The starting design was a 78-residue minibinder that could not be placed with confidence on its target, an HPt domain-containing protein from Dyadobacter. Every structure here, and every gain, loss or lack of change in binding, was computed rather than measured.

Target sequence: MYPAMNNSHDETSLIDFAYLQEITGGDAELKSELISMFESETVIQLDSIRTNCKAGDLDMLKQSIHKYRSSLFSVGLLNTAAKYKEIESALKRNETVPDLAIQLADLELESNAGLEILKSDQ

Starting binder sequence: MSPREELMELLNDEEFQEMLRRNPFWGRAARLLQDFYFGLIRDFELTDEEVEKVYKNLLKLIRIVRRKVEAAERRKRQ

In silico complex, binder last:
């Protein structure tokens, strides 16, 4: 289980680097490929999330969030993935998510910050 | 051939498996990548499309491992 990490200021903890090191065996080419795959998905899925949120298409929004969670997880953005999962779960239960658009915009910034950290660590 | 079928063919290749056994660093890398990506399928409620993506991604990564271990083997023969 993820620890209850609520320190939004600690951007260096956005990425579980021990996790990433373990799954790549420390190989730079494997890490670079994982990051490249994640960058591709970030472009696609953040656009989809934003578009579906604006359109009010909650079914498609849930699908886009679900797809992006696995991508976040694959590069060690575990806390960000968990935050998206909380939103997805609330939507699945037909619960109103307070300030949904704001929460998704904040997560988009967090995801892009994580991507920039991953790219700089190459 | 589907990404899953291509992946299984690569992982079942005896020559590749022998190279991994001779090169423990790369054998460990291959095993950890498999554990992670197959773990995603096992532990998350993935759609069929997402499962396909997992296989495609793992296939790409295992192909990199194969290239790396083949290069290591060539260096030993020189």
């Amino acid at each position: 289980m993820y620890p209850a990490m609520n320190n939004s200021h600690d951007e260096t903890s956005l990425i579980d680097f021990a996790y990433l090191q373990e799954i790549t065996g420390g190989d730079a080419e494997l890490k670079s490929e994982l990051i490249s795959m994640f960058e591709s998905e970030t472009v696609i899925q953040l656009d989809s999330i934003r578009t579906n949120c604006k359109a009010g298409d909650l079914d498609m929004l849930k699908q886009s969030i679900h797809k992006y969670r696995s991508s976040l997880f694959s590069v060690g953005l575990l806390n960000t993935a968990a935050k998206y999962k909380e939103i997805e779960s609330a939507l699945k239960r037909n619960e109103t998510v307070p300030d949904l658009a704001i929460q998704l915009a904040d997560l988009e910034l967090e995801s892009n910050a994580g991507l920039e950290i991953l790219k700089s660590d190459q | 051939m589907s990404p899953r079928e291509e992946l299984m063919e690569l992982l079942n290749d005896e020559e590749f498996q022998e190279m991994l056994r001779r090169n423990p660093f790369w054998g460990r890398a291959a095993r950890l990548l498999q554990d992670f990506y197959f773990g995603l399928i096992r532990d998350f409620e993935l759609t069929d499309e997402e499962v396909e993506k997992v296989y495609k991604n793992l296939l790409k990564l295992i192909r990199i491992v194969r290239r790396k271990v083949e290069a290591a083997e060539r260096r030993k023969r020189q």

## Design 1: position 25

With arginine in place of Phe25, in the binder's third helix, computed binding went up sharply. The binder now took a defined pose, with Arg25 lying against the target's loop residue Gly25 and hydrogen bonding to its backbone. Phenylalanine's side chain cannot donate such a bond, which may explain the gain. This became the working design.

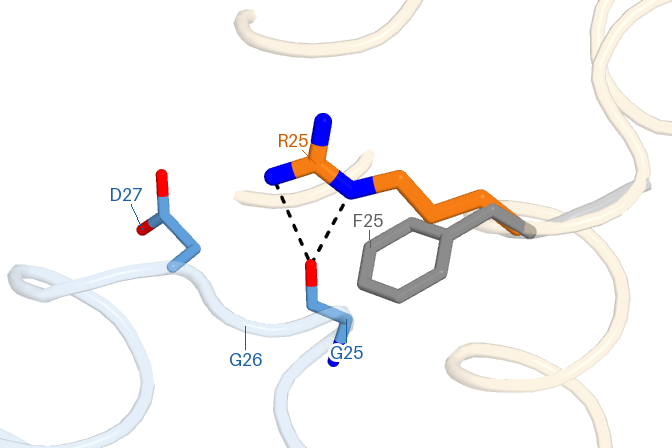
Arginine (orange) in place of Phe25 (gray) near target Gly25, Gly26 and Asp27 (blue), with the old binder laid onto the new pose. Only one of the repeated predictions is pictured each time, with dashes for its possible hydrogen bonds; the text follows the consensus of the predictions, so the two can differ.

## Design 2: positions 36 and 44

Isoleucine in place of Phe36 and asparagine in place of Phe44 improved predicted binding. In helix 3, position 36 exchanged target Ser70 for the more hydrophobic Phe73 while keeping Ser74, and loop position 44 stayed against target His66. Binder Trp26, Leu40 and Leu46 gained contacts with target Gly25, Ser70 and Lys67, respectively. Neither substitution could be credited alone, and both were carried forward.

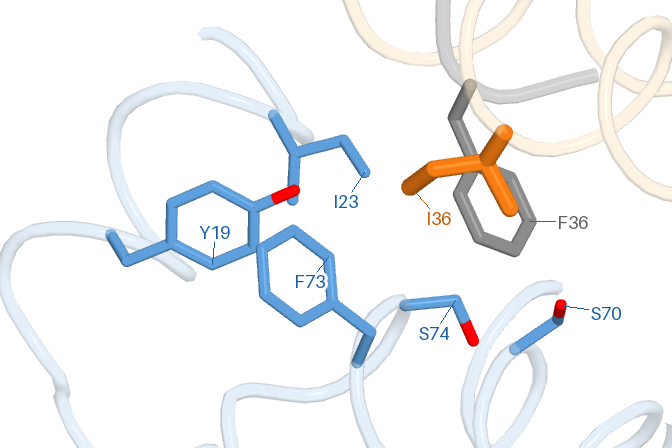
Isoleucine in place of Phe36, near target Ser70, Phe73 and Ser74.

## Design 3: positions 26, 57 and 68

Glutamine in place of Trp26, methionine in place of Asn57 and asparagine in place of Lys68 were together computed to be strongly unfavorable. Tryptophan had rested on target Gly25 and Asp27, whereas glutamine found no lasting partner. In helix 4, position 57 still met target Met37, but neutral Asn68 traded lysine's salt bridges to target Asp27 and Glu29 for a hydrogen bond to Asp27. Losing either the ring or the charge could have mattered, and the design was set aside.

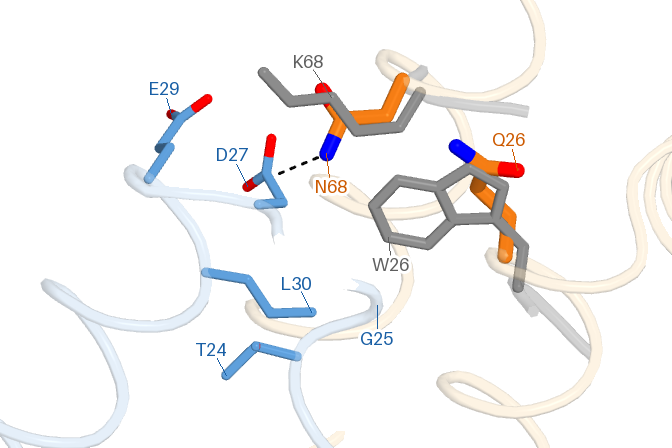
Asparagine in place of Lys68 and glutamine in place of Trp26, near target Gly25, Asp27 and Glu29.

## Design 4: position 37

Phenylalanine in place of Tyr37 left predicted binding essentially unchanged. Without its hydroxyl, this helix 3 ring settled against target Leu34 and Met37, which tyrosine had only grazed. The closer hydrophobic contact brought no evident benefit, so Tyr37 stayed.

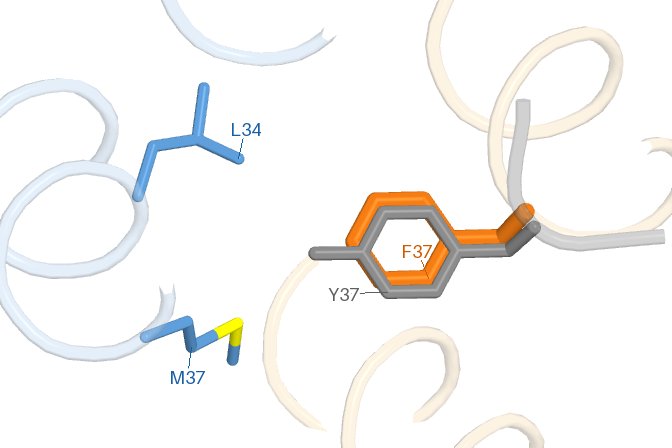
Phenylalanine in place of Tyr37, beside target Leu34 and Met37.

## Design 5: position 64

With tyrosine in place of Ile64, in helix 4, computed binding went down steeply. Both side chains met target Glu29, Leu30 and Glu33, but binder Leu33 lost contact with target Leu30, and binder Arg67 lost its salt bridge to target Glu29. The bulkier ring may have disturbed the surrounding fit. Ile64 was retained.

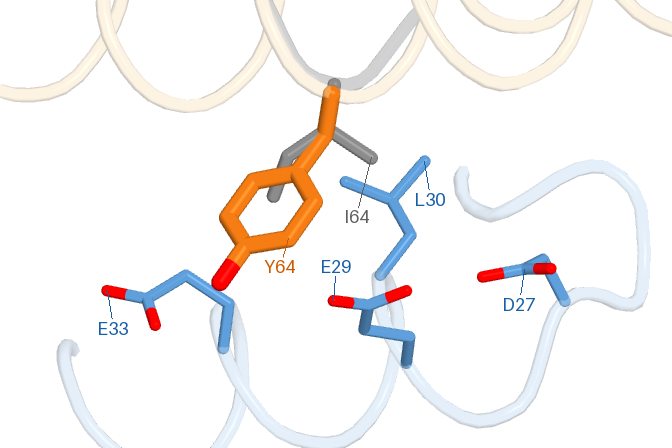
Tyrosine in place of Ile64, beside target Glu29, Leu30 and Glu33.

## Design 6: positions 32, 33 and 61

Lysine in place of Leu32, histidine in place of Leu33 and valine in place of Leu61 greatly reduced predicted binding. Lys32 added a salt bridge to target Glu22, while His33 hydrogen bonded to the backbone of target Ile23 but lost target Leu30. In helix 4, Leu61 had spanned target Leu30, Glu33, Leu34 and Met37; the shorter valine reached only Leu30. The new polar contacts apparently could not repay the lost hydrophobic packing, and all three leucines stayed.

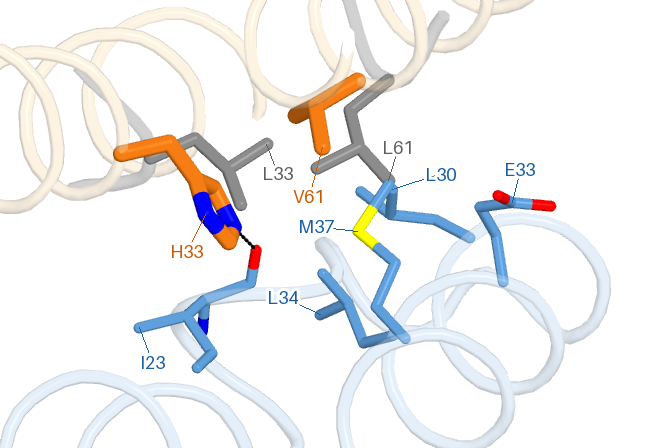
Valine in place of Leu61 and histidine in place of Leu33, near target Ile23, Leu30, Leu34 and Met37.

## Design 7: positions 26 and 61

Combining phenylalanine in place of Trp26 with asparagine in place of Leu61 was computed to be highly unfavorable. The binder no longer had a reliable pose, so its new contacts could not be read. A polar amide would plausibly suit target Leu30, Leu34 and Met37 poorly, though shrinking the ring that lay on the target loop may also have contributed. Neither substitution was kept.

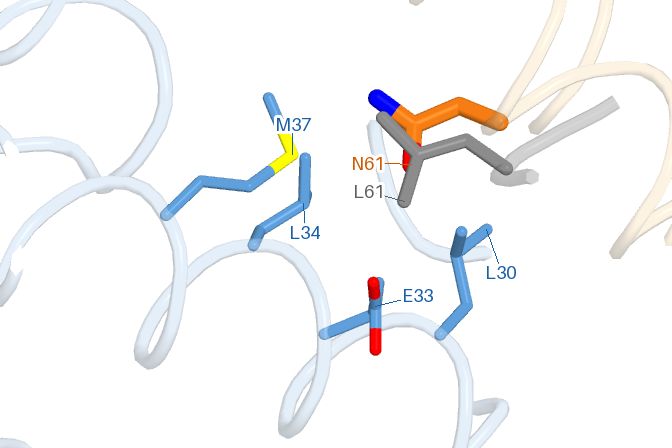
Asparagine in place of Leu61, with target Leu30, Glu33, Leu34 and Met37.

## Design 8: position 43

Leucine in place of Asp43, at the end of helix 3, made little difference to computed binding. Aspartate had hydrogen bonded to target His66 through its own backbone, and leucine merely brushed that residue. The side chain seemed to matter little, and the working design kept Asp43.

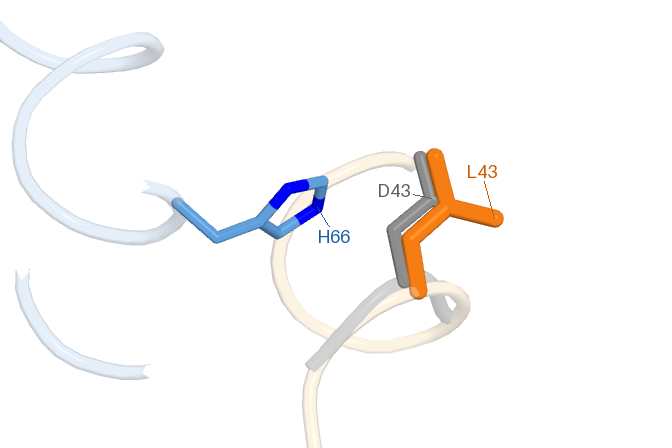
Leucine in place of Asp43, beside target His66.

## Design 9: positions 19, 29 and 44

With lysine in place of Met19, serine in place of Ala29 and alanine in place of Asn44, computed binding went up. Position 19, in helix 2, had no consistent target contact either way. In helix 3, Ala29 had skimmed target residues Glu22 through Gly25, whereas serine's small hydroxyl hydrogen bonded to the backbone of target Ile23. Ala44 largely withdrew from target His66.

Elsewhere, binder Leu40 gained target Lys67, while binder Arg28 and Leu33 lost packing against target Glu22 and Leu30, respectively. The serine bond was a plausible source of the gain, but was not tested alone. All three substitutions entered the working design.

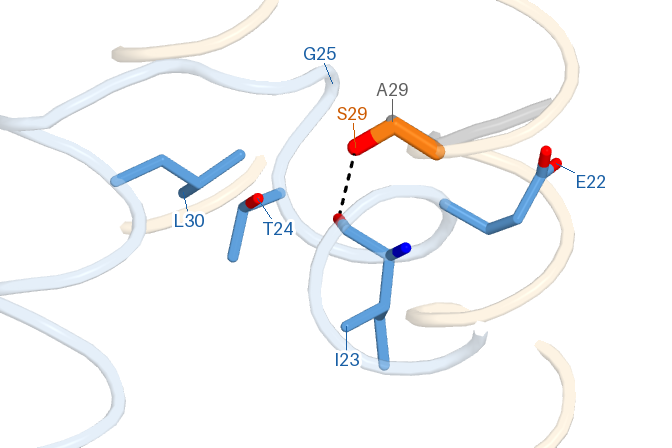
Serine in place of Ala29, near target Glu22, Ile23, Thr24 and Gly25.

## Design 10: positions 19 and 32

Alanine in place of Lys19 and lysine in place of Leu32 were computed to be roughly neutral. Position 19 remained disengaged, and Lys32 lost target Tyr19 but still lay along Glu22 and Ile23, perhaps using its long hydrocarbon stem as leucine had. This suggested that design 6 had suffered mainly from its other substitutions. The working design stood.

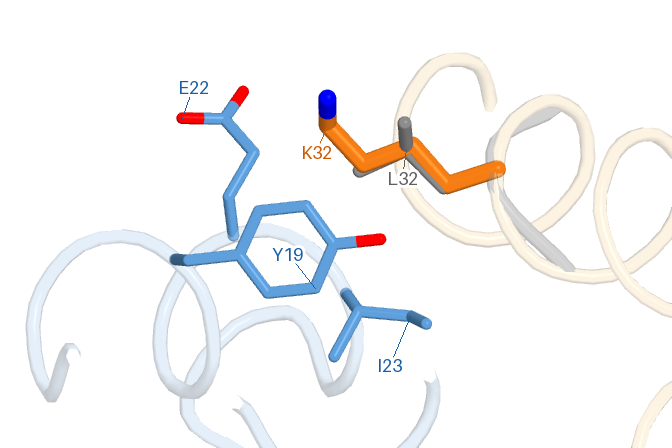
Lysine in place of Leu32, beside target Tyr19, Glu22 and Ile23.

## Design 11: positions 28 and 37

With asparagine in place of Arg28 and methionine in place of Tyr37, predicted binding was about the same. Position 28 gave up its salt bridge to target Glu22, and position 37 its faint contact with target Leu34 and Met37. Neither helix 3 interaction appeared essential, and neither substitution was adopted.

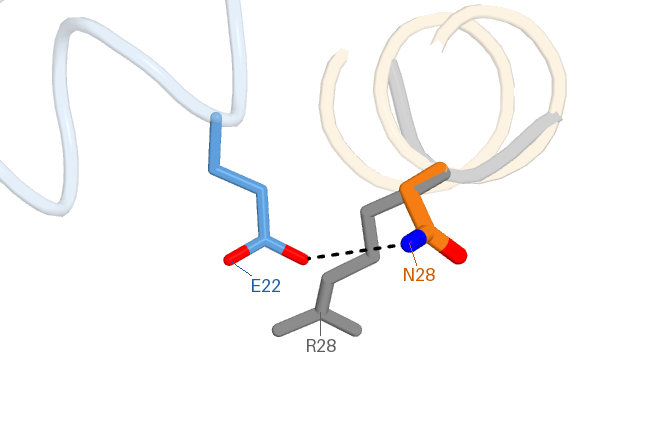
Asparagine in place of Arg28, beside target Glu22.

## Design 12: positions 25 and 33

Tyrosine in place of Arg25 and phenylalanine in place of Leu33 reduced predicted binding. Tyr25 lacked arginine's hydrogen bond to target Gly25 and only grazed target Glu22. Phe33 kept target Leu34 but exchanged Ile23 for Leu30, and binder Leu32 lost target Glu22. The missing bond or the larger side chain at 33 could have been responsible, and both substitutions were dropped.

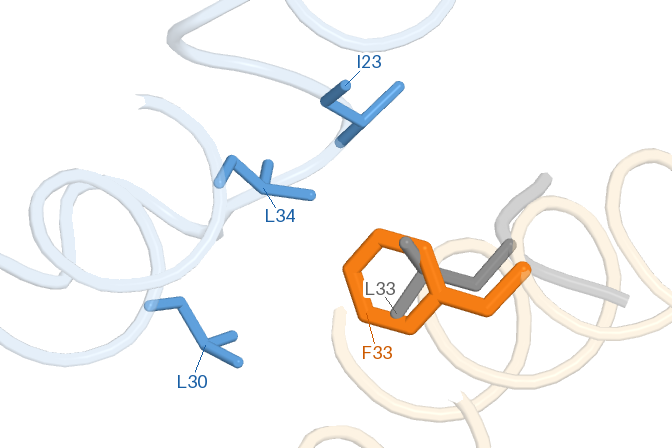
Phenylalanine in place of Leu33, near target Ile23, Leu30 and Leu34.

## Design 13: positions 29 and 65

Glutamine in place of Ser29 and leucine in place of Val65 sent computed binding down sharply. Gln29 hydrogen bonded to the target backbone at Glu22 and Gly25 instead of Ile23, and Leu65, in helix 4, made fuller contact with target Leu30. However, binder Arg25 and Trp26 lost their packing against target Gly25, as did binder Leu32 against target Glu22. The larger side chains may have made their contacts at their neighbors' expense. Neither was kept.

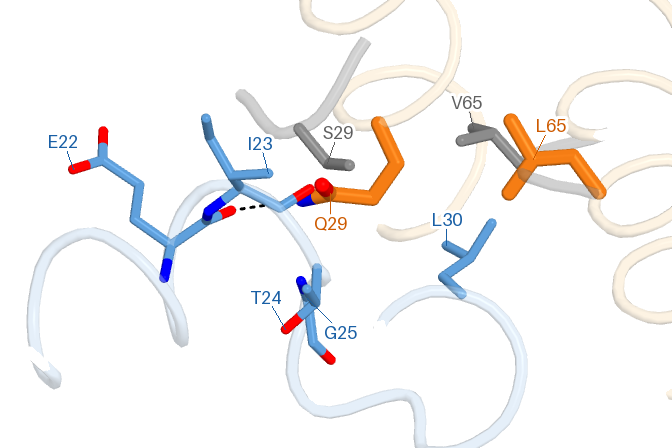
Glutamine in place of Ser29 and leucine in place of Val65, near target Glu22, Ile23, Gly25 and Leu30.

## Design 14: position 64

Leucine in place of Ile64 left predicted binding about level. It met the same target residues, Glu29, Leu30 and Glu33, while binder Arg28 and Ile36 gained packing against target Glu22 and Ser70, respectively. Set beside the tyrosine result, this suggested room for a medium aliphatic side chain with either branching pattern. Ile64 stayed.

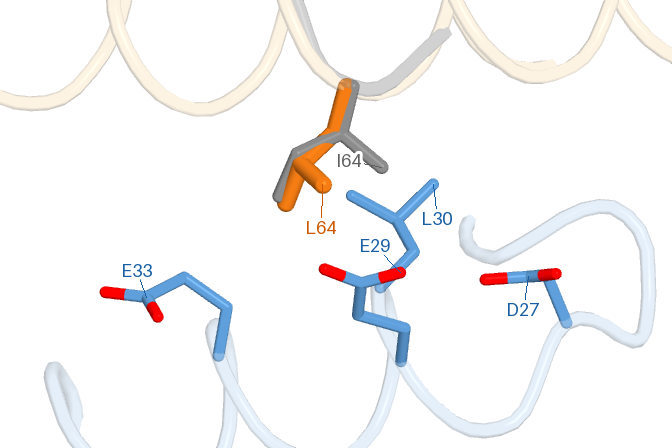
Leucine in place of Ile64, beside target Glu29, Leu30 and Glu33.

## Design 15: positions 25, 26 and 60

Tyrosine in place of Arg25, threonine in place of Trp26 and valine in place of Lys60 were computed to be unfavorable. Positions 25 and 26 both let go of the target loop. In helix 4, Val60 still touched target Glu33 and Met37 but could not form lysine's salt bridge to Glu33. Binder Leu61 also lost target Glu33, and binder Lys68 its packing and salt bridge with target Glu29. The cost could not be assigned to one substitution, and none was adopted.

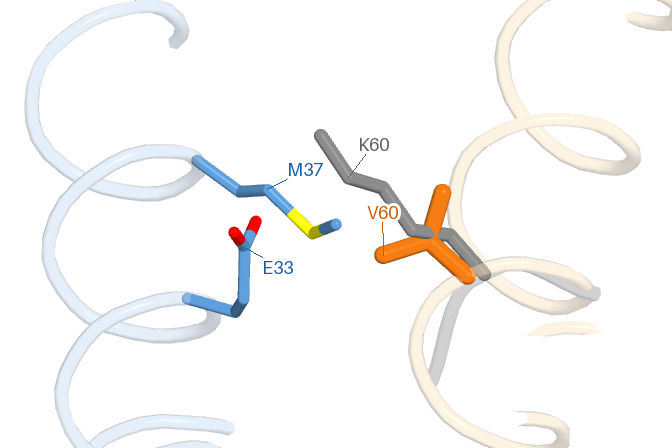
Valine in place of Lys60, beside target Glu33 and Met37.

## Design 16: position 45

With serine in place of Glu45, computed binding hardly moved. This loop glutamate had hydrogen bonded to target Gln63, which the shorter serine scarcely reached, so the bond seemed dispensable. The working design was unchanged.

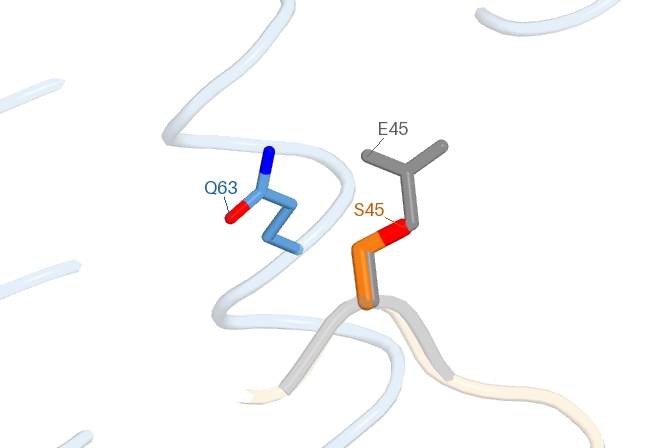
Serine in place of Glu45, beside target Gln63.

## The final design

Design 9 was the best overall, with a confidently modelled interface and predicted binding greatly improved over the start. It differed from the starting binder by Lys19, Arg25, Ser29, Ile36 and Ala44.

Final binder sequence: MSPREELMELLNDEEFQEKLRRNPRWGRSARLLQDIYFGLIRDAELTDEEVEKVYKNLLKLIRIVRRKVEAAERRKRQ

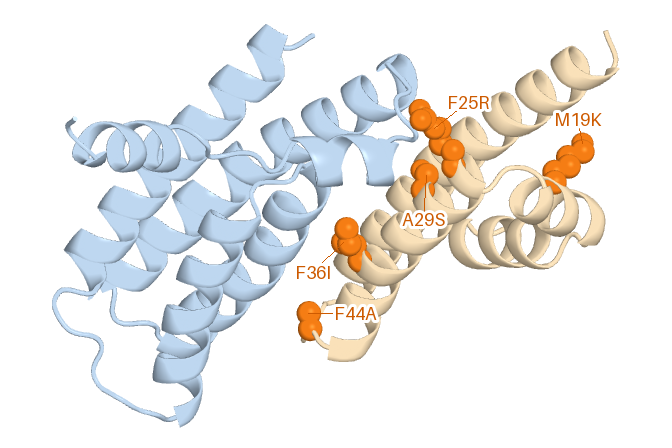
The final complex, with the target pale blue, the binder pale orange and side chains that differ from the start as orange spheres.

## What this target wants from a binder

The predictions favored a hydrophobic center built from binder helices 3 and 4. Medium aliphatic side chains at 33, 61 and 64 covered target Ile23, Leu30, Leu34 and Met37, and isoleucine at 36 reached target Phe73. Around the target's Gly25 loop, they favored arginine at binder position 25 and a small serine at 29 for hydrogen bonds to the backbone, with tryptophan at 26 for packing. Positive charges at binder positions 60, 67 and 68 complemented target Glu33, Glu29 and Asp27. Of these preferences, only those at 25 and 64 rested on single substitutions.

Binder positions 19, 28, 32, 37, 43 and 45 appeared more tolerant. The predictions argued against tyrosine at 64 and, less directly, against aromatic rings at 25 or 33, a shorter or polar residue at 61, added bulk at 29 and 65 together, and removal of Trp26, Lys60 or Lys68. They did not favor new hydrogen bonds or salt bridges that came at the price of substantial packing nearby.